Student: The target is a lipocalin-like domain-containing protein from Flavobacteriales: MKKLNILLVVLITLLSCSSNNESPLINYEGKWVLTQMRESIPNSETTGSEMEWQEFYILNADGTFKKSRERNGIITELFGTYTLLSSSNENLLELTYNSESDIIGSCYSNLNEGMYFQSENILFSNWEQCDGPGLKYKKVN

The starting nanobody, numbered sequentially along its chain, is: QVQLQESGGGLVQAGGSLRLSCAASGSSSSIFSGGWYRQAPGKQREFVAISAGERTGYAGSVKGRFTISRDNAKNTVYLQMNSLEPEDTAVYYCNVIIENELYWGQGTQVTVSA

Here is the predicted structure of the unmutated complex.
């Protein structure tokens, strides 16, 4: 009786201690679709079928993601994991790809991509900070 | 309203060093991502360095000579430039992501004499 009760209490406390790093307030899981591109020159925004490529991410609850780009009729898909940088303003999403690809817009290496939330439903690539285009994504259903 | 102020530019002889600063004011938020571009006369603007989270990236022409850093307590991005060469002569611009927006600075001149 005493040993079983001690074991049960220890088991409950271990389970209780593991839950404090739960998700941020932003509901980021889901599908994020590229809706706008821009260059570093004025009036360079393109949308819809005028964009040089079509693209989306799927962010899964388990911290995995898919990136899909269609360009000139060719679909390229990549997979990886993502993390949200934990800080007081939580503005940066970091993606790590499983393999190198020309569709990774990275300022750091071919395997890492940074993104930031403008709002709950608007996500931007940080690739614009390092010679990439401005890429705006919107969350869909 | 967020405002950016670059400083630390100037004239230096080849082989010398400069430290550029880019301070963000008008916000209580921290800089999560800051970077540097440069533009020489008659040339296109080119990427120099970026710092975001714990990651950094550099253009090949400056790697090993330049170091980017951030001081979140001062809301400032730095560019330490060592072993300067005449081809490093340019206007240097900072950029930051703060308050969920990307901001660009006005630029500071760096001139490297032979």
């Amino acid at each position: 009786m005493k040993k079983l009760n001690i074991l049960l209490v220890v088991l409950i406390t271990l389970l209780s201690c593991s839950s404090n790093n739960e998700s941020p307030l932003i509901n980021y899981e889901g599908k994020w679709v590229l809706t706008q591109m821009r260059e570093s020159i004025p009036n360079s925004e393109t949308t819809g079928s005028e964009m040089e490529w079509q693209e989306f991410y799927i962010l899964n609850a388990d911290g995995t993601f898919k990136k899909s780009r269609e360009r000139n009729g060719i679909i390229t898909e990549l997979f990886g994991t993502y993390t949200l940088l934990s800080s007081s303003n939580e503005n940066l999403l970091e993606l790590t790809y499983n393999s190198e690809s020309d569709i990774i817009g990275s300022c750091y290496s071919n395997l890492n991509e940074g993104m930031y939330f403008q709002s709950e439903n608007i996500l931007f690539s940080n690739w614009e900070q390092c010679d990439g285009p401005g890429l705006k994504y919107k969350k869909v259903n | 309203q967020v405002q950016l102020q670059e400083s630390g530019g100037g004239l230096v002889q080849a082989g010398g060093s400069l430290r550029l600063s880019c301070a963000a004011s008008g916000s209580s938020s921290s800089i999560f991502s800051g970077g540097w571009y440069r533009q020489a006369p008659g040339k296109q603007r080119e990427f120099v360095a970026i710092s975001a989270g714990e990651r950094t990236g550099y253009a090949g022409s400056v790697k090993g000579r330049f170091t980017i850093s951030r001081d979140n307590a001062k809301n400032t991005v730095y560019l330490q430039m060592n072993s300067l060469e005449p081809e490093d002569t340019a206007v240097y611009y900072c950029n930051v992501i703060i308050e969920n927006e990307l901001y660009w600075g006005q630029g500071t001149q760096v001139t490297v004499s032979a």

Tutor: All structures and binding effects here are computed predictions rather than laboratory measurements.

Student: In the binder's CDR3, E99 has no steady target contact, while L102 rests against target E128 and Q129. How is binding affected by E99R+L102Y?

Tutor: Very negatively, in the prediction. No reliable binding pose emerges. Tyrosine may be too bulky for the leucine's place, but the charge reversal could also matter.

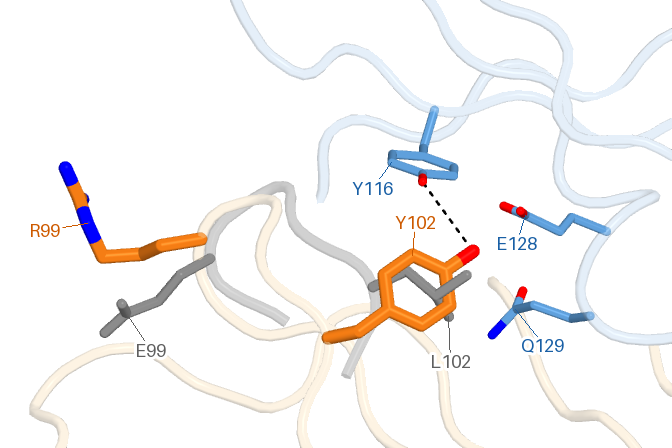
L102Y+E99R near target Y116, E128 and Q129, with old side chains gray, new ones orange and target residues blue. The close-ups each come from a single predicted structure, whose polar contacts are dashed; the description keeps to bonds found in a majority of the models.

Student: S33, in CDR1, hydrogen-bonds to target Q129. Would the S33Y variant lose grip?

Tutor: Yes, its predicted grip loosens greatly, and its placement becomes uncertain. An aromatic ring probably needs more room than there is beside target Q129.

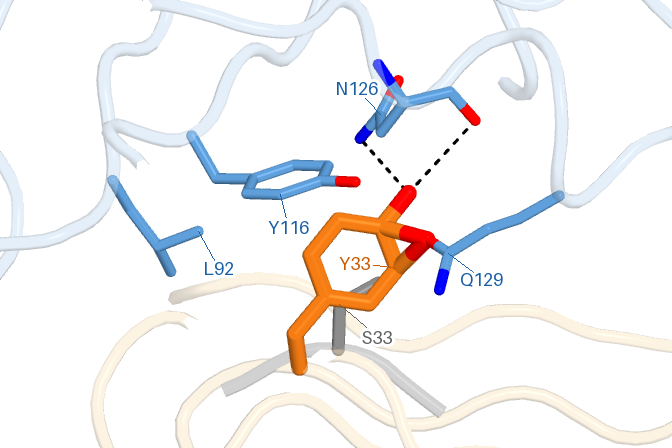
S33Y with target L92, Y116, N126 and Q129.

Student: CDR1's S30 has no lasting contact, CDR2's I50 meets target C107, Y108 and Q129, and CDR3's I97 meets target Y116 and Q129. Is S30K+I50V+I97L a better binder than the running best?

Tutor: No, it's predicted to be poorer, with no dependable pose. Shortening one isoleucine and moving the other's branch may spoil their fit, though the lysine's effect can't be separated out.

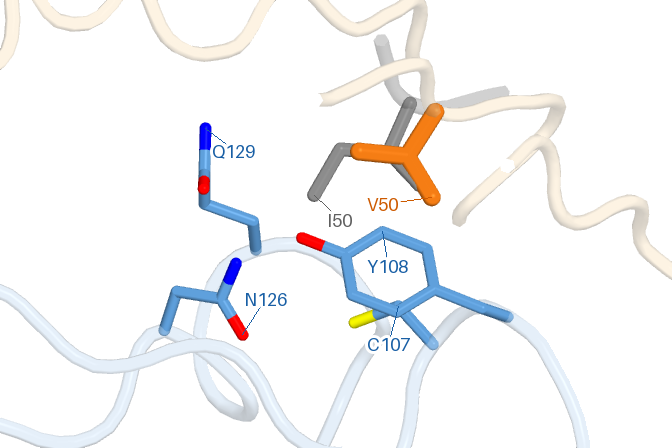
I50V with target C107, Y108, N126 and Q129.

Student: In CDR1, F32 lies against target S87, E90, N91 and L92, and G35 grazes target Q129. How would you rate F32K+G35S for affinity?

Tutor: Positive, by prediction, so this becomes the running best. K32 keeps contact with target E90 and N91. S35 nestles against target Q129 and hydrogen-bonds to its backbone, and binder N95 gains a backbone hydrogen bond with that residue too. Lysine may suit the nearby acid, and serine may fill a small polar gap, but neither change is isolated.

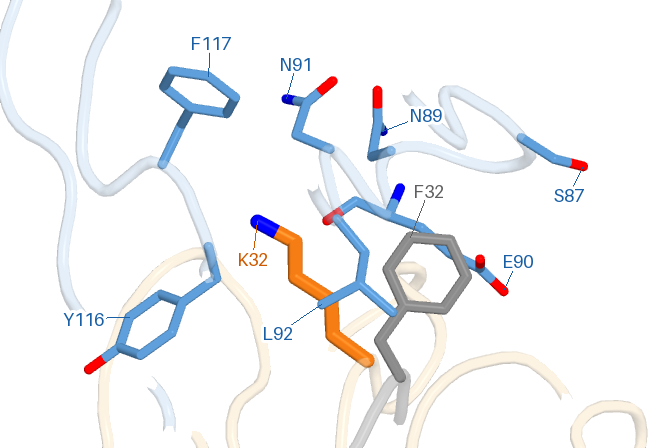
F32K with target S87, E90, N91 and L92.

Student: G57, in CDR2, lightly brushes target C107 and Y108. How does G57L affect binding?

Tutor: Very negatively, as modelled, leaving no convincing pose. Leucine may crowd that target loop, or the binder's backbone may need glycine's flexibility.

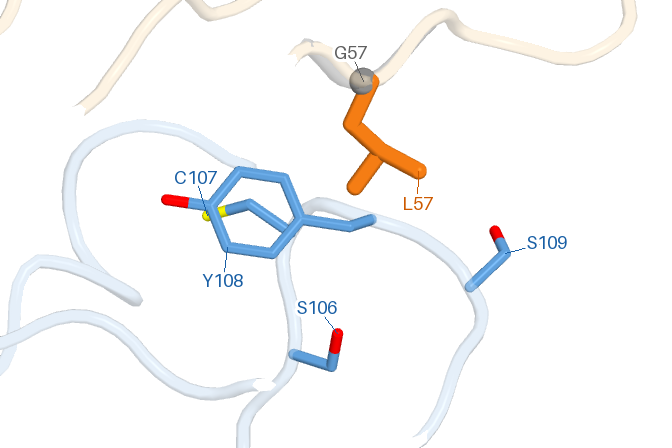
G57L laid onto the earlier design's pose, near target C107 and Y108.

Student: Binder S33 hydrogen-bonds to target Q129, and S35 bonds to that residue's backbone. Would S33T+S35N loosen the grip?

Tutor: Yes, the expected grip is far weaker, with no clear docking arrangement. Both side chains grow only modestly, which suggests that at least one has little room to spare.

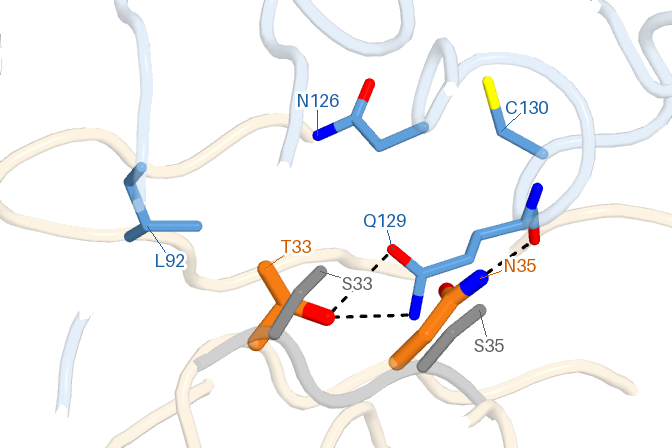
S35N+S33T with target L92, N126, Q129 and C130.

Student: Besides S33's bond to target Q129, CDR2's T56 skims target Y108, and G57 skims target C107 and Y108. Does S33T+T56R+G57R bind better than the running best?

Tutor: No, it's computed to be far poorer, and its pose is unresolved. Losing the glycine is a plausible cause, given G57L, but either other change could contribute.

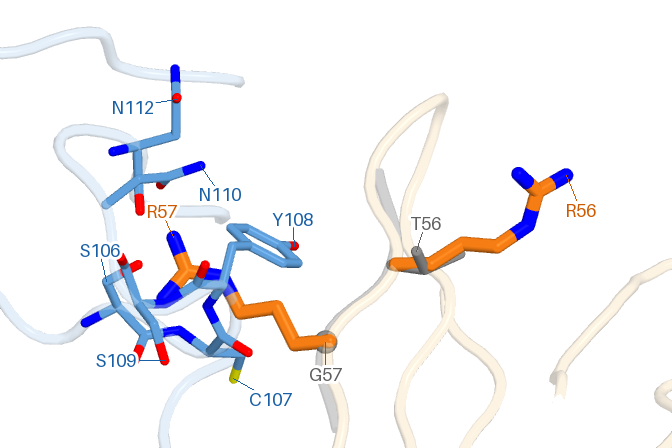
G57R+T56R laid onto the earlier design's pose, near target C107, Y108 and N112.

Student: S35 bonds to target Q129's backbone, while in CDR3, N100 touches target Q118 and L102 touches target Q129. Is S35I+N100L+L102R positive, negative or null for affinity?

Tutor: Strongly negative, the prediction says, with no trustworthy contacts to inspect. Isoleucine lacks serine's hydroxyl, and arginine puts a charge where leucine packed. Either might hurt, as might N100L.

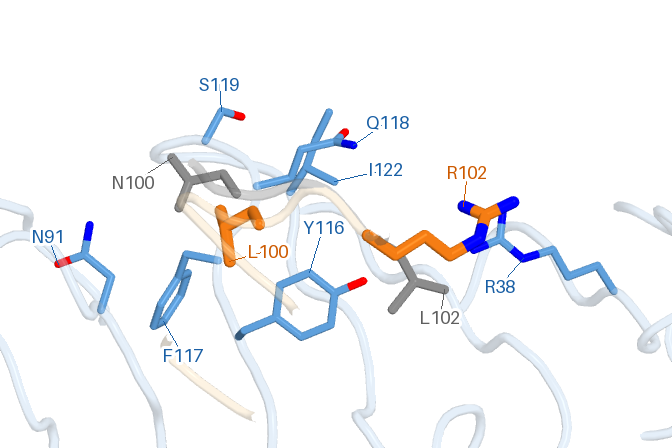
N100L+L102R laid onto the earlier design's pose, near target R38, Y116, F117 and Q118.

Student: S33 bonds to target Q129, CDR2's A52 only just reaches target L92, E94, Y108 and N126, and binder I97 sits against target Y116 and Q129. How is binding affected by S33A+A52V+I97R?

Tutor: Positively, in the prediction, and all three changes join the running best. R97 forms a salt bridge with target E90 and still leans on target Y116. V52 fits against target L92 and N126, while A33 hardly meets target Q129. Binder R55 gains packing with target E94 but loses its contacts with target N112, and binder I50 loses its packing with target Y108. The new charge pair and fuller packing probably outweigh the losses. The hydrogen bond from binder position 33 seems dispensable in this combination.

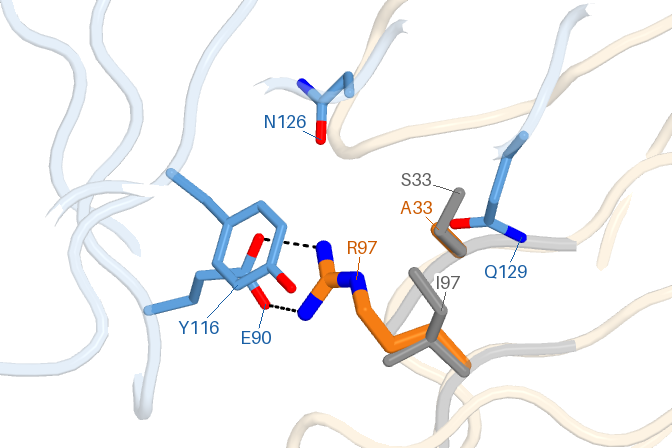
I97R+S33A with target E90, Y116, N126 and Q129, the old binder laid onto the new pose.

Student: Now A33 grazes target Q129, S35 bonds to that residue's backbone, and T56 grazes target Y108. Would A33D+S35Y+T56I lose grip?

Tutor: Yes, its modelled grip weakens sharply, and no firm pose appears. Burying an acid or forcing a ring beside target Q129 could each be costly, though the combination leaves the cause open.

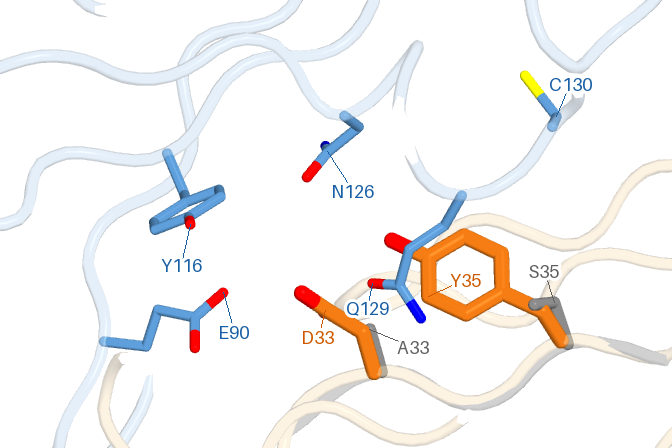
S35Y+A33D laid onto the earlier design's pose, near target E90, N126, Q129 and C130.

Student: Binder K32 lies against target E90. Is the K32Q variant a better binder than the running best?

Tutor: Yes, it's predicted to be better, and the change is carried forward. Q32 stays against target E90 and hydrogen-bonds to target N89's backbone. Binder S30 adds a backbone hydrogen bond with N89, binder N100 picks up target Y116, and binder R55 shifts its packing from target E94 to N112. Glutamine's amide probably suits this loop's backbone, and with R97 already pairing with target E90, lysine's charge may be unnecessary.

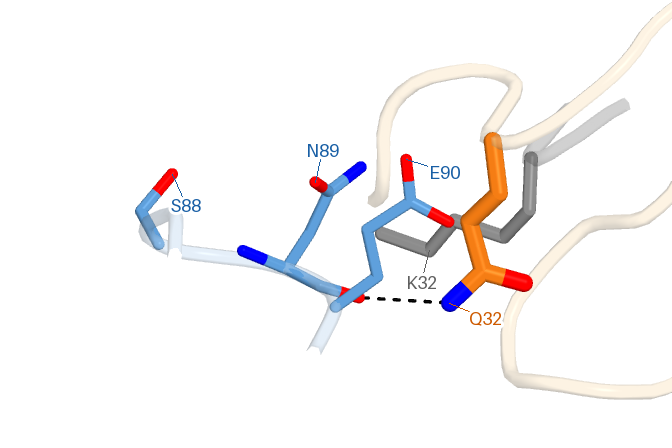
K32Q with target S88, N89 and E90.

Student: R97 makes that salt bridge with target E90, rests on target Y116 and hydrogen-bonds to target N126. How does R97Q rate for affinity?

Tutor: Strongly negative, as computed, with no settled pose. This single change shows that the prediction depends on the arginine, probably because the shorter, neutral glutamine can't replace its salt bridge.

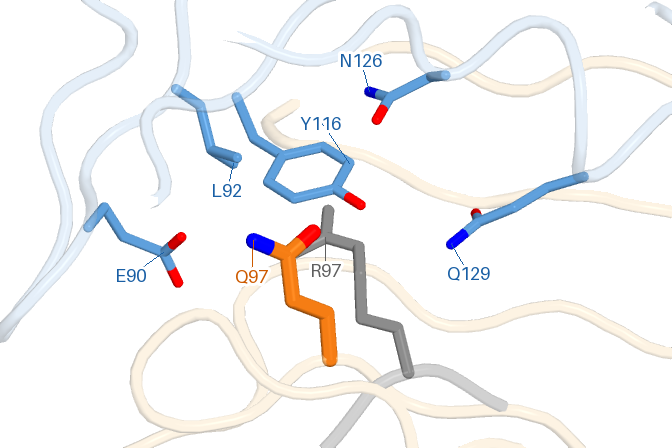
R97Q with target E90, Y116 and N126.

Student: S35 bonds to target Q129's backbone, N100 touches target Y116 and Q118, and L102 touches target E128 and Q129. What does S35R+N100T+L102F do to binding?

Tutor: Predicted binding falls a long way, and the binder can't be placed reliably. Every variant that enlarges S35 has fared badly, consistent with a cramped site, but each has carried other changes too.

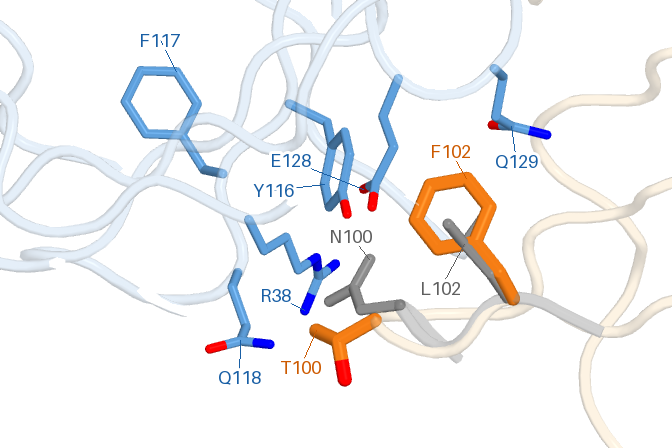
L102F+N100T laid onto the earlier design's pose, near target Y116, Q118, E128 and Q129.

Student: V52 fits against target L92 and N126, and L102 against target E128 and Q129. Would V52Y+L102N loosen the grip?

Tutor: Yes, the predicted grip is much looser. Y52 reaches target L92, Y108, G114 and N126, and N102 hydrogen-bonds to target Q129. However, binder N95 loses its hydrogen bond to Q129, R55 its packing with target N112, and N100 its packing with target Y116. The ring may nudge the binder out of place, or the leucine's nonpolar surface may be missed. New local contacts can come at the expense of others.

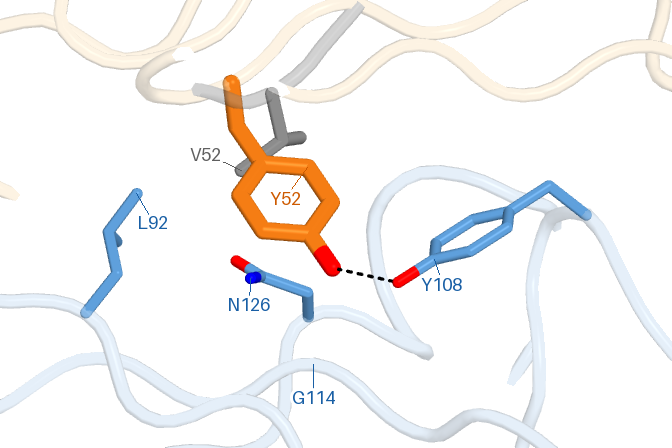
V52Y with target L92, Y108, G114 and N126.

Student: Binder T56 makes only glancing contact with target Y108. Does T56F bind better than the running best?

Tutor: No, they're predicted to be about on par, so threonine stays. F56 also just brushes target Y108, while binder R55 gains packing with target E94. This side chain probably lies too near the edge of the interface for a ring to help.

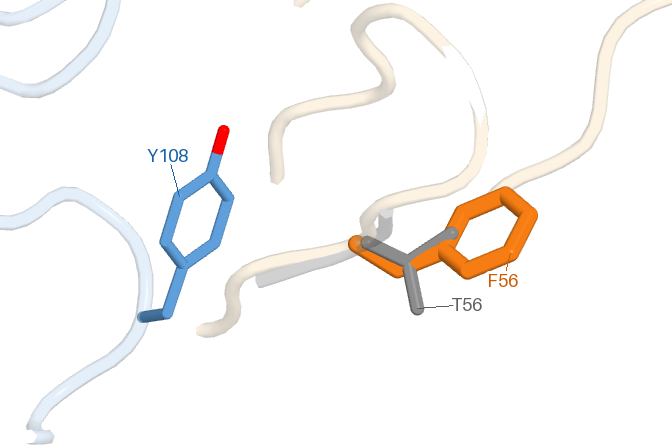
T56F with target Y108.

Student: Q32 bonds to target N89's backbone and touches target E90, G57 skims target C107 and Y108, and R97 engages target E90, Y116 and N126. Is Q32D+G57D+R97V positive, negative or null for affinity?

Tutor: Heavily negative, by prediction, without a credible pose. Valine can't form the salt bridge, D32 may repel target E90, and D57 replaces a glycine that seems to matter. Any of these could contribute.

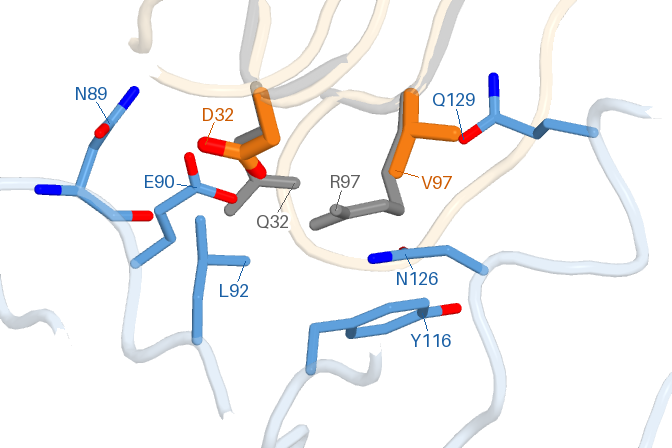
R97V+Q32D laid onto the earlier design's pose, near target N89, E90, Y116 and N126.

Student: Which design comes out best overall?

Tutor: The one carrying F32Q+S33A+G35S+A52V+I97R. It is predicted to bind far better than the start, with a confidently modelled interface: QVQLQESGGGLVQAGGSLRLSCAASGSSSSIQAGSWYRQAPGKQREFVAISVGERTGYAGSVKGRFTISRDNAKNTVYLQMNSLEPEDTAVYYCNVRIENELYWGQGTQVTVSA

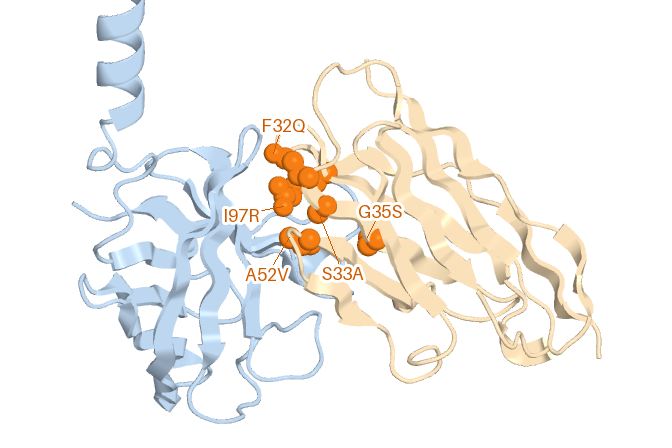
The whole final complex, with the target pale blue, the binder pale orange and side chains that differ from the start as orange spheres.

Student: What does this target want from a binder?

Tutor: The predictions favor a close fit around target Q129, with hydrogen bonds from binder S35, Y37 and N95 and aliphatic packing from I50 and L102. The framework aromatics Y37 and F47 hold the target's backbone between E128 and D131, and binder R55 pairs with target E94, although no variant tests those three or N95.

They also favor arginine at binder position 97 to pair with target E90, glutamine at 32 to bond with target N89's backbone, and a compact hydrophobic residue such as valine at 52. Binder position 56 accepts a ring without benefit.

They point away from removing R97, putting bulk at 33 or replacing G57. Larger side chains at 35, tyrosine at 52 and replacements for N100 or L102 also look unfavorable, though that evidence comes only from combined changes.